The starting design was an 82-residue minibinder that laid a three-stranded sheet against a thioredoxin-like fold domain-containing protein from the Asgard group.

Target sequence: MTDENGEETEAEDDSEKVEIILFKSDTCAFCPRAEEVLRQTIEDFDPGMFKITTYNVSEDPEKAEEFGVFALPTIIIGGMSVTGIPDPEMLLKMILGSKIGMRR

Starting binder sequence: GKVELPFEKEKLKPGRPLFVDIPEIVESEKEAEEAFEEVAEEVYERAKERYPNITVRGHLQYEELEDGKLYAVFNFMFLVRN

The predicted pose of the binder on its target:
Amino acid sequence: MTDENGEETEAEDDSEKVEIILFKSDTCAFCPRAEEVLRQTIEDFDPGMFKITTYNVSEDPEKAEEFGVFALPTIIIGGMSVTGIPDPEMLLKMILGSKIGMRR
Amino acid sequence: GKVELPFEKEKLKPGRPLFVDIPEIVESEKEAEEAFEEVAEEVYERAKERYPNITVRGHLQYEELEDGKLYAVFNFMFLVRN
């Protein structure tokens, strides 16, 4: 069901959103910084564009192996990944590549 | 004495990757790389000694601090096969 205030209604189905997956742990030194860079990078986009999933490998280490993640933090967007503190421009390229033809 | 691995033995479960960060403040990228090589060599040797079938992956990550030093993190993943 749509929220009248959000503009997130262009698709109610999660399969049309840009999926962002973050891998972190309880002791990951750079994970808080990576989360902040990600938050700042997507801040000006419609929040309804994204489906953000976070896996904490301290609690669910098998998820890291399932996605082939061997270093933290790791951010996966559209099947592309970046490890460490991400470059905002790289995140933007990954978002754009995930949604070919996306227009404002 | 002996330098221990950077994790408690009980946290290493066969088939489950374990991630550990070792932070260090250094003066330059070259110093970070040299420190990482030294730490990684020691970690690899000690891990293989204790767990002959262990896989260890190491990554150096760092960020420049406002005073020009680097906050370096030596990120390790340990995996013991069954």

All structures and binding effects described here were computed, not measured in a laboratory.

The sheet mostly met target loops. Binder F19 sat among target V57, A64, F70, A71 and L72, while binder Q61, E63, Y71 and V73 gathered around target F30. A binder loop carrying R16 and P17 rested on the target helix bearing P61, E62 and E65. Each mutant was made from, and compared with, the best design so far, called the reference. All replacements were in the binder.

## P17I/Y71V

The P17I/Y71V mutant ranked lower than the starting design. Binder P17 had rested against target P61 and E65, and binder Y71 against target F30. The mutant could not be placed reliably, so its contacts are unknown. Losing proline may have loosened the loop, or valine may have been too short to reach the target's ring.

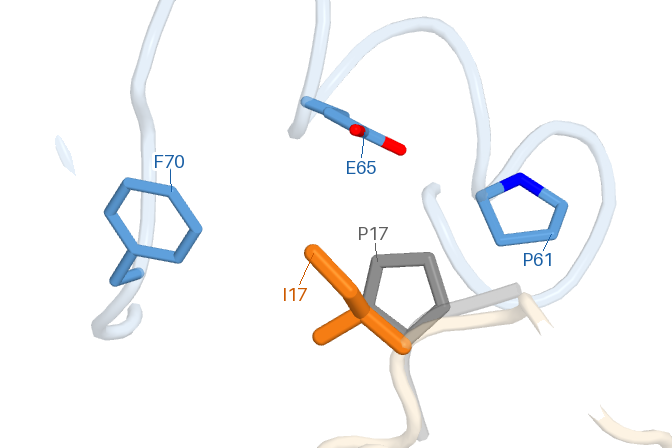
P17I near target P61, E65 and F70, with the old side chain in gray, the new one in orange and target residues in blue. In every panel, a dashed line is a polar contact in that particular model; the text counts only contacts that most of the models share.

## D21N/E63F

With D21N/E63F, predicted binding was weaker. Binder D21 had hydrogen-bonded to the backbone of target A29, while binder E63 lay against target F30 and I85 and formed a salt bridge with target R33. No dependable binding mode emerged. Both replacements removed a negative charge, which could have compromised either polar interaction.

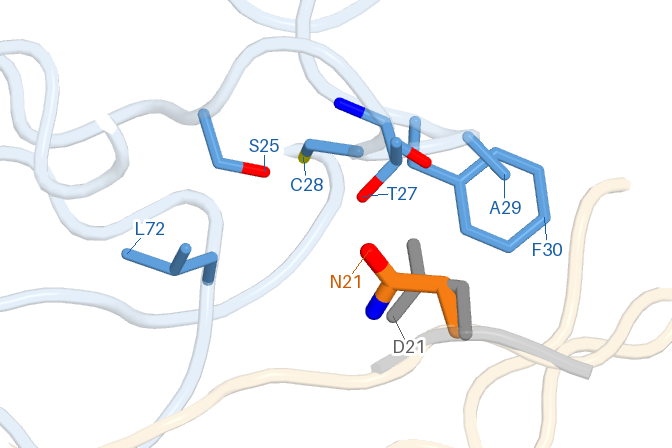
D21N overlaid on the reference pose, near target C28, A29 and F30.

## Q61Y/V73Y

Introducing two tyrosines, Q61Y/V73Y, was predicted to be harmful. Binder Q61 had touched target F30 and hydrogen-bonded to the backbone of target L72, and binder V73 had touched target A29 and F30. The mutant's placement was uncertain, but two large rings may have overcrowded this patch.

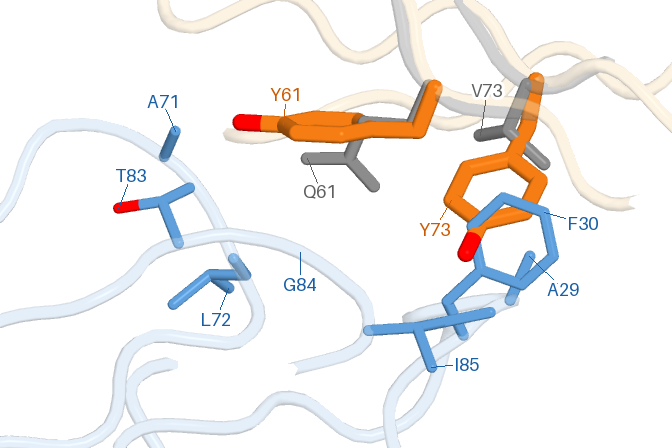
Q61Y/V73Y overlaid on the reference pose, near target A29, F30, L72 and T83.

## F19L/V73W

F19L/V73W gave a poorer predicted binder, leaving the starting design as the reference. The complex was too uncertain to assign contacts. Leucine would probably fill less of the hydrophobic site between target V57 and L72 than phenylalanine had, and tryptophan may not have fitted where valine met target A29 and F30.

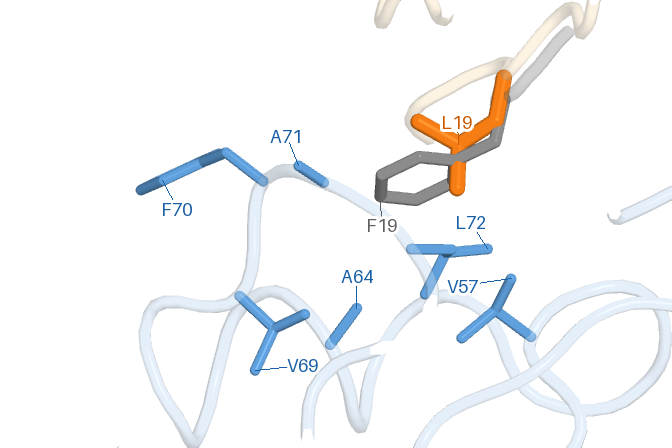
F19L overlaid on the reference pose, among target V57, A64, F70 and L72.

## Q61F/V73A

Q61F/V73A ranked higher and became the reference. Binder position 61 gave up its hydrogen bond to target L72, but the new ring kept contact with target F30 and also reached A71, T83 and G84. Binder A73 still touched target F30, though no longer A29. Broader packing plausibly outweighed the lost bond. The small alanine may also have left room that the paired tyrosines had not, although the two effects were not separated.

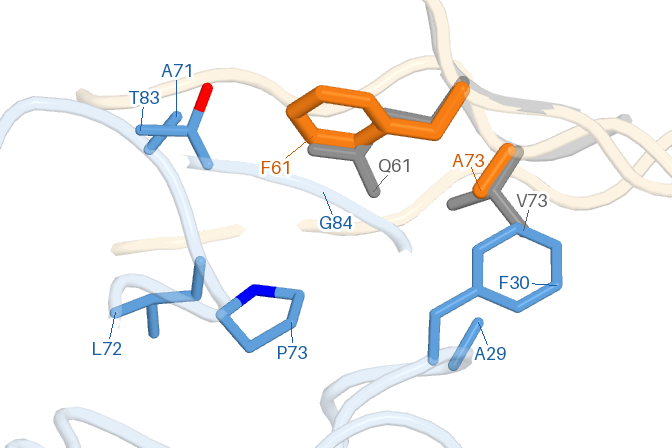
Q61F/V73A beside target A29, F30, A71, T83 and G84.

## D21G/E63R

Predicted binding was far weaker with D21G/E63R, and the binder found no convincing position. Glycine removed the side chain that had bonded to the backbone of target A29. Arginine put a positive charge where glutamate had paired with target R33, potentially turning attraction into repulsion.

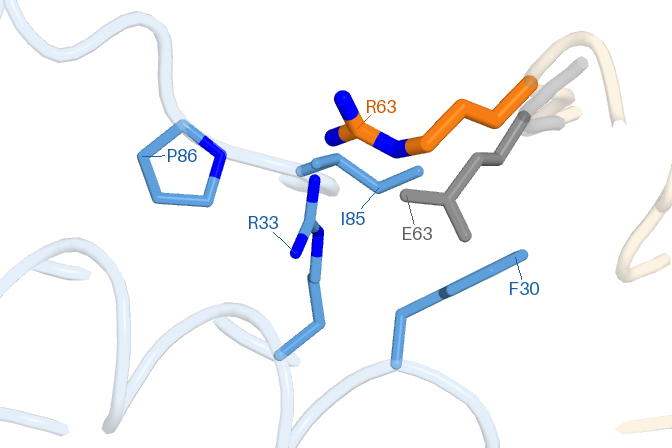
E63R overlaid on the reference pose, near target F30, R33 and I85.

## D21L/H59F

The D21L/H59F mutant ranked far lower. In the reference, binder D21 bonded to the backbone of target A29, and binder H59 lay against target F70 and A71. The new contacts could not be established. Leucine's side chain cannot hydrogen-bond, and phenylalanine is bulkier than histidine, so either could have contributed.

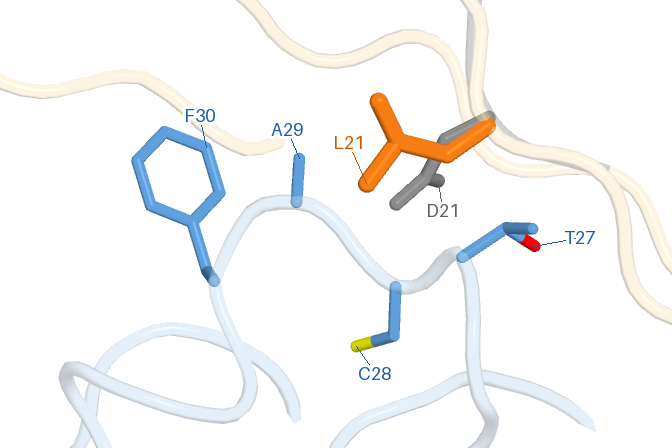
D21L overlaid on the reference pose, beside target T27, C28, A29 and F30.

## K2P/E49K

K2P/E49K was predicted to be helpful, and both replacements were carried forward. Binder position 2 lay in a loop and position 49 in the first helix, and neither made persistent contact with the target before or after. The contacts therefore do not explain the gain.

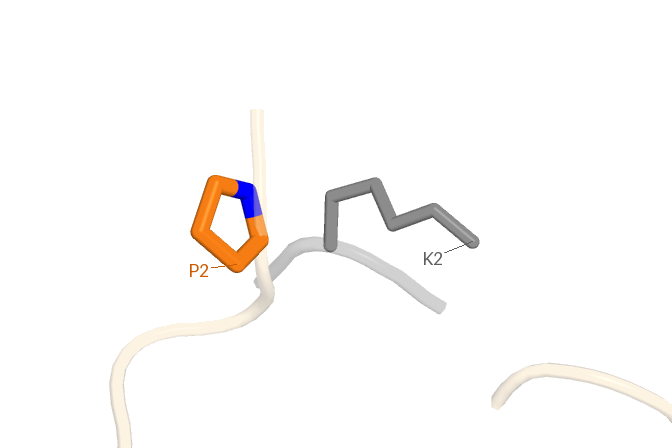
K2P, with no target residue close enough to be drawn.

## Y71Q/R81I

Y71Q/R81I produced a much poorer predicted binder. Binder Y71 had covered target A29 and F30, whereas glutamine reached only F30. In a binder loop, R81 had formed a salt bridge with target E65, which isoleucine merely grazed. Binder R16 also lost its packing against target E62. Losses on both target patches probably added up.

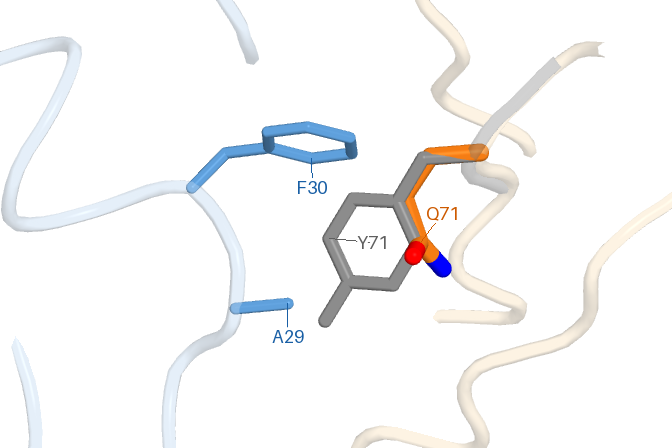
Y71Q beside target A29 and F30.

## V43I/F61Q

V43I/F61Q, which restored the original glutamine, was predicted to be very harmful. Binder Q61 regained the hydrogen bond to the backbone of target L72 and touched target F30 and G84, but lost A71 and T83. Binder Y71 also lost contact with target A29. Helical position 43 had no lasting target contact with either side chain, so losing the ring is the likelier cause, though an effect of V43I on the fold cannot be excluded.

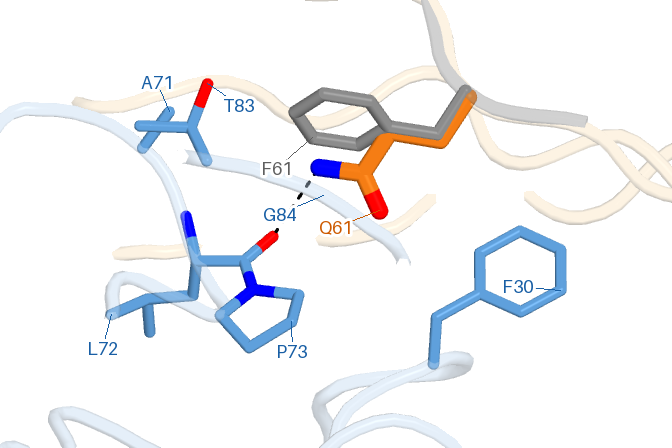
F61Q near target F30, A71, L72, T83 and G84.

## K30R/H59S

With K30R/H59S, predicted binding was stronger, and this mutant became the reference. Binder position 30, in the first helix, did not steadily engage the target in either form. Binder H59 had leaned on target A71, while serine only brushed F70 and A71. The gains appeared elsewhere: binder F19 reached target V69, binder N75 met target A71, and binder L79 met target E65. A smaller residue at 59 may have let the sheet settle closer.

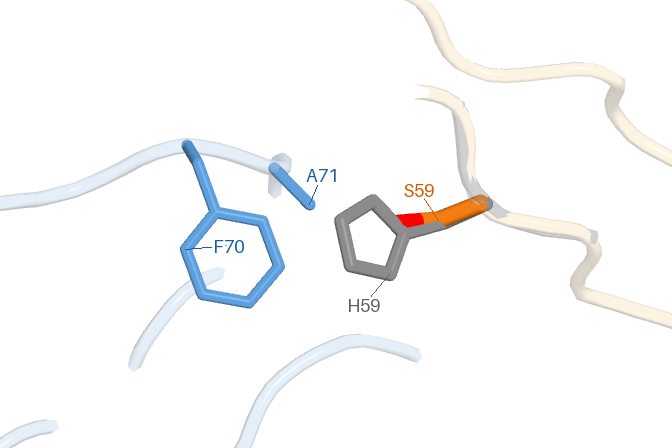
H59S beside target F70 and A71.

## R57Y/F61S

R57Y/F61S ranked far below the reference. On the binder's second strand, R57 had lain against target F70, and F61 had spanned target F30, A71, T83 and G84. No trustworthy arrangement was found for the mutant. Serine could hardly cover the same surface as phenylalanine, and the tyrosine's share of the loss is unknown.

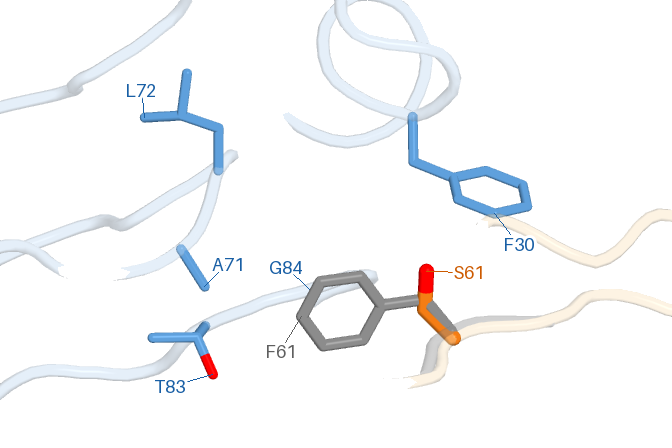
F61S overlaid on the reference pose, near target F30, A71, T83 and G84.

## V3I/M77R

The V3I/M77R mutant was a better predicted binder and took over as the reference. Binder loop position 3 still had no consistent target contact. On the third strand, R77 rested against target F70 as methionine had, while binder L79 lost its contact with target E65. Arginine can lie along an aromatic ring, and its charge might suit the nearby target E65, but the contacts alone do not account for the improvement.

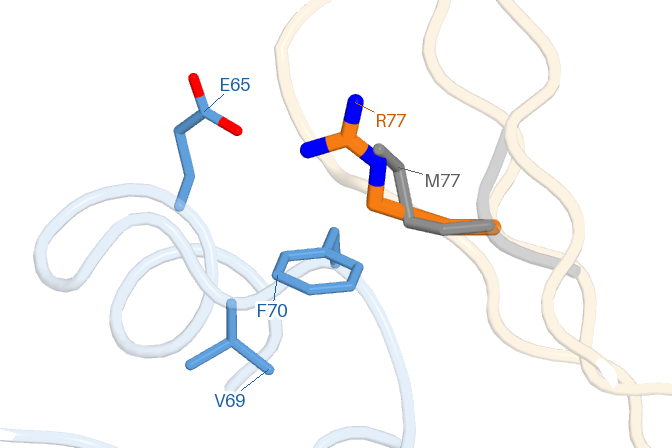
M77R near target E65, V69 and F70.

## F19R/R57L

F19R/R57L was predicted to be strongly harmful. Binder F19 had nestled among target V57, A64, V69, F70, A71 and L72, and binder R57 had also touched target F70. The mutant's orientation was unresolved. Burying a charge in that hydrophobic site would probably be costly, and leucine at 57 may have added to the loss.

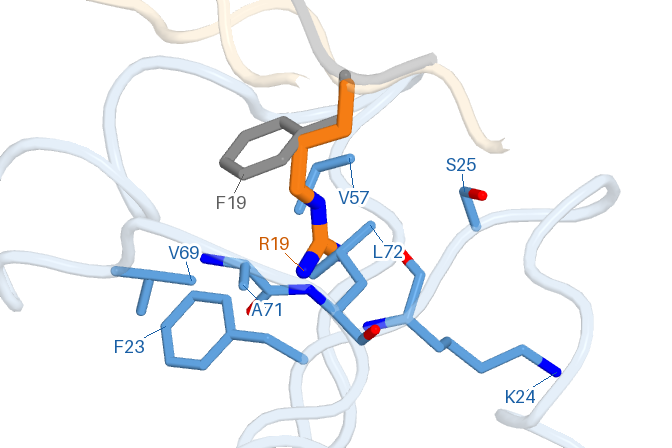
F19R overlaid on the reference pose, near target V57, V69, A71 and L72.

## F19I/D21Q

Predicted binding was much weaker for F19I/D21Q, which yielded no reliable complex. Isoleucine is hydrophobic, but may lack the reach and flat face that phenylalanine used between target V57 and L72. Binder D21 had touched target C28 and bonded to the backbone of target A29, a geometry that the longer, neutral glutamine might not reproduce.

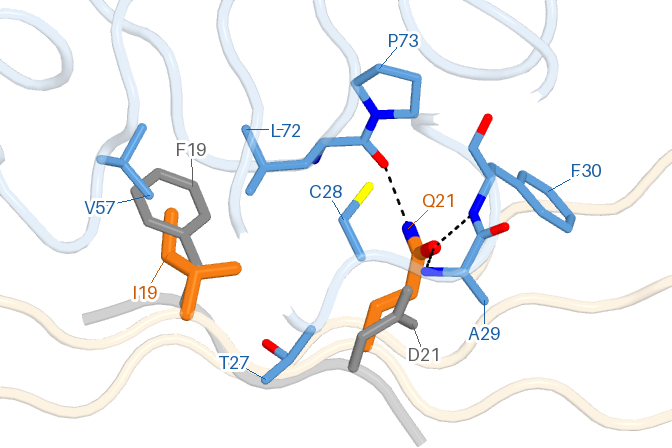
F19I/D21Q near target C28, A29, V57 and L72.

## R57Q/F61G

The R57Q/F61G mutant ranked far lower, so the reference stood. Its contacts could not be read with confidence. Glutamine shortened the side chain that had met target F70. Glycine removed the ring between target F30 and T83, and tends to destabilize strands, so packing and sheet stability may both have suffered.

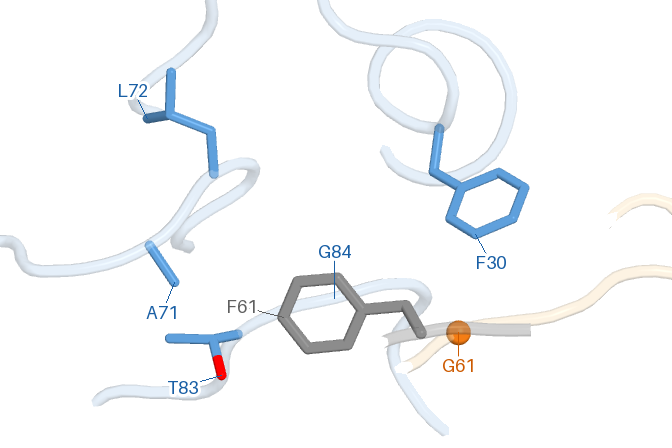
F61G near target F30, A71, T83 and G84.

## The best design and what the target favors

The best design carried Q61F/V73A, K2P/E49K, K30R/H59S and V3I/M77R. It ranked far higher than the start, and its interface was predicted with confidence.

Final binder sequence: GPIELPFEKEKLKPGRPLFVDIPEIVESEREAEEAFEEVAEEVYERAKKRYPNITVRGSLFYEELEDGKLYAAFNFRFLVRN

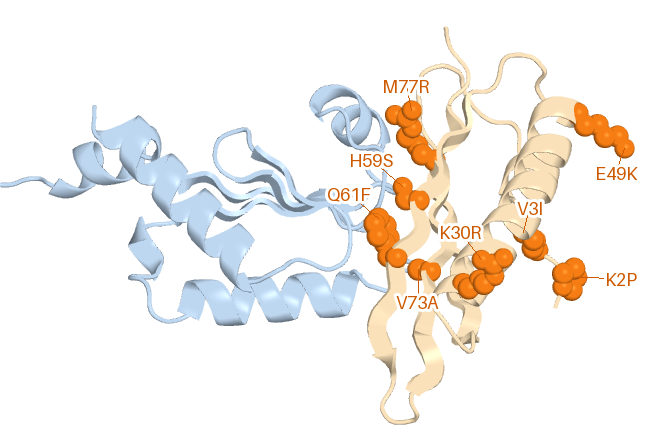
The whole final complex, with the target in pale blue, the binder in pale orange and side chains that differ from the start as orange spheres.

Because replacements came in pairs, preferences at single positions are inferences. The predictions favor two phenylalanine anchors on the binder's sheet: F19 in the hydrophobic site formed by target V57, A64 and V69 through L72, and F61 across target F30, A71, T83 and G84. Around target F30, they also favor an aromatic residue at binder 71 and a small one at 73. Near target F70, they favor a small residue at binder 59 and long side chains, here arginines, at 57 and 77.

Polar contacts completed the modelled interface. Binder D21 and N75 hydrogen-bonded to the backbones of target A29 and L72, respectively, while binder E63 and R16 formed salt bridges with target R33 and E62. Beside R16, binder P17 stayed against the target helix.

The predictions argue against shrinking or charging the anchor at binder 19, putting a small or polar residue at 61, placing a bulky ring at 73, trimming Y71, or giving up the acidic side chains at 21 and 63.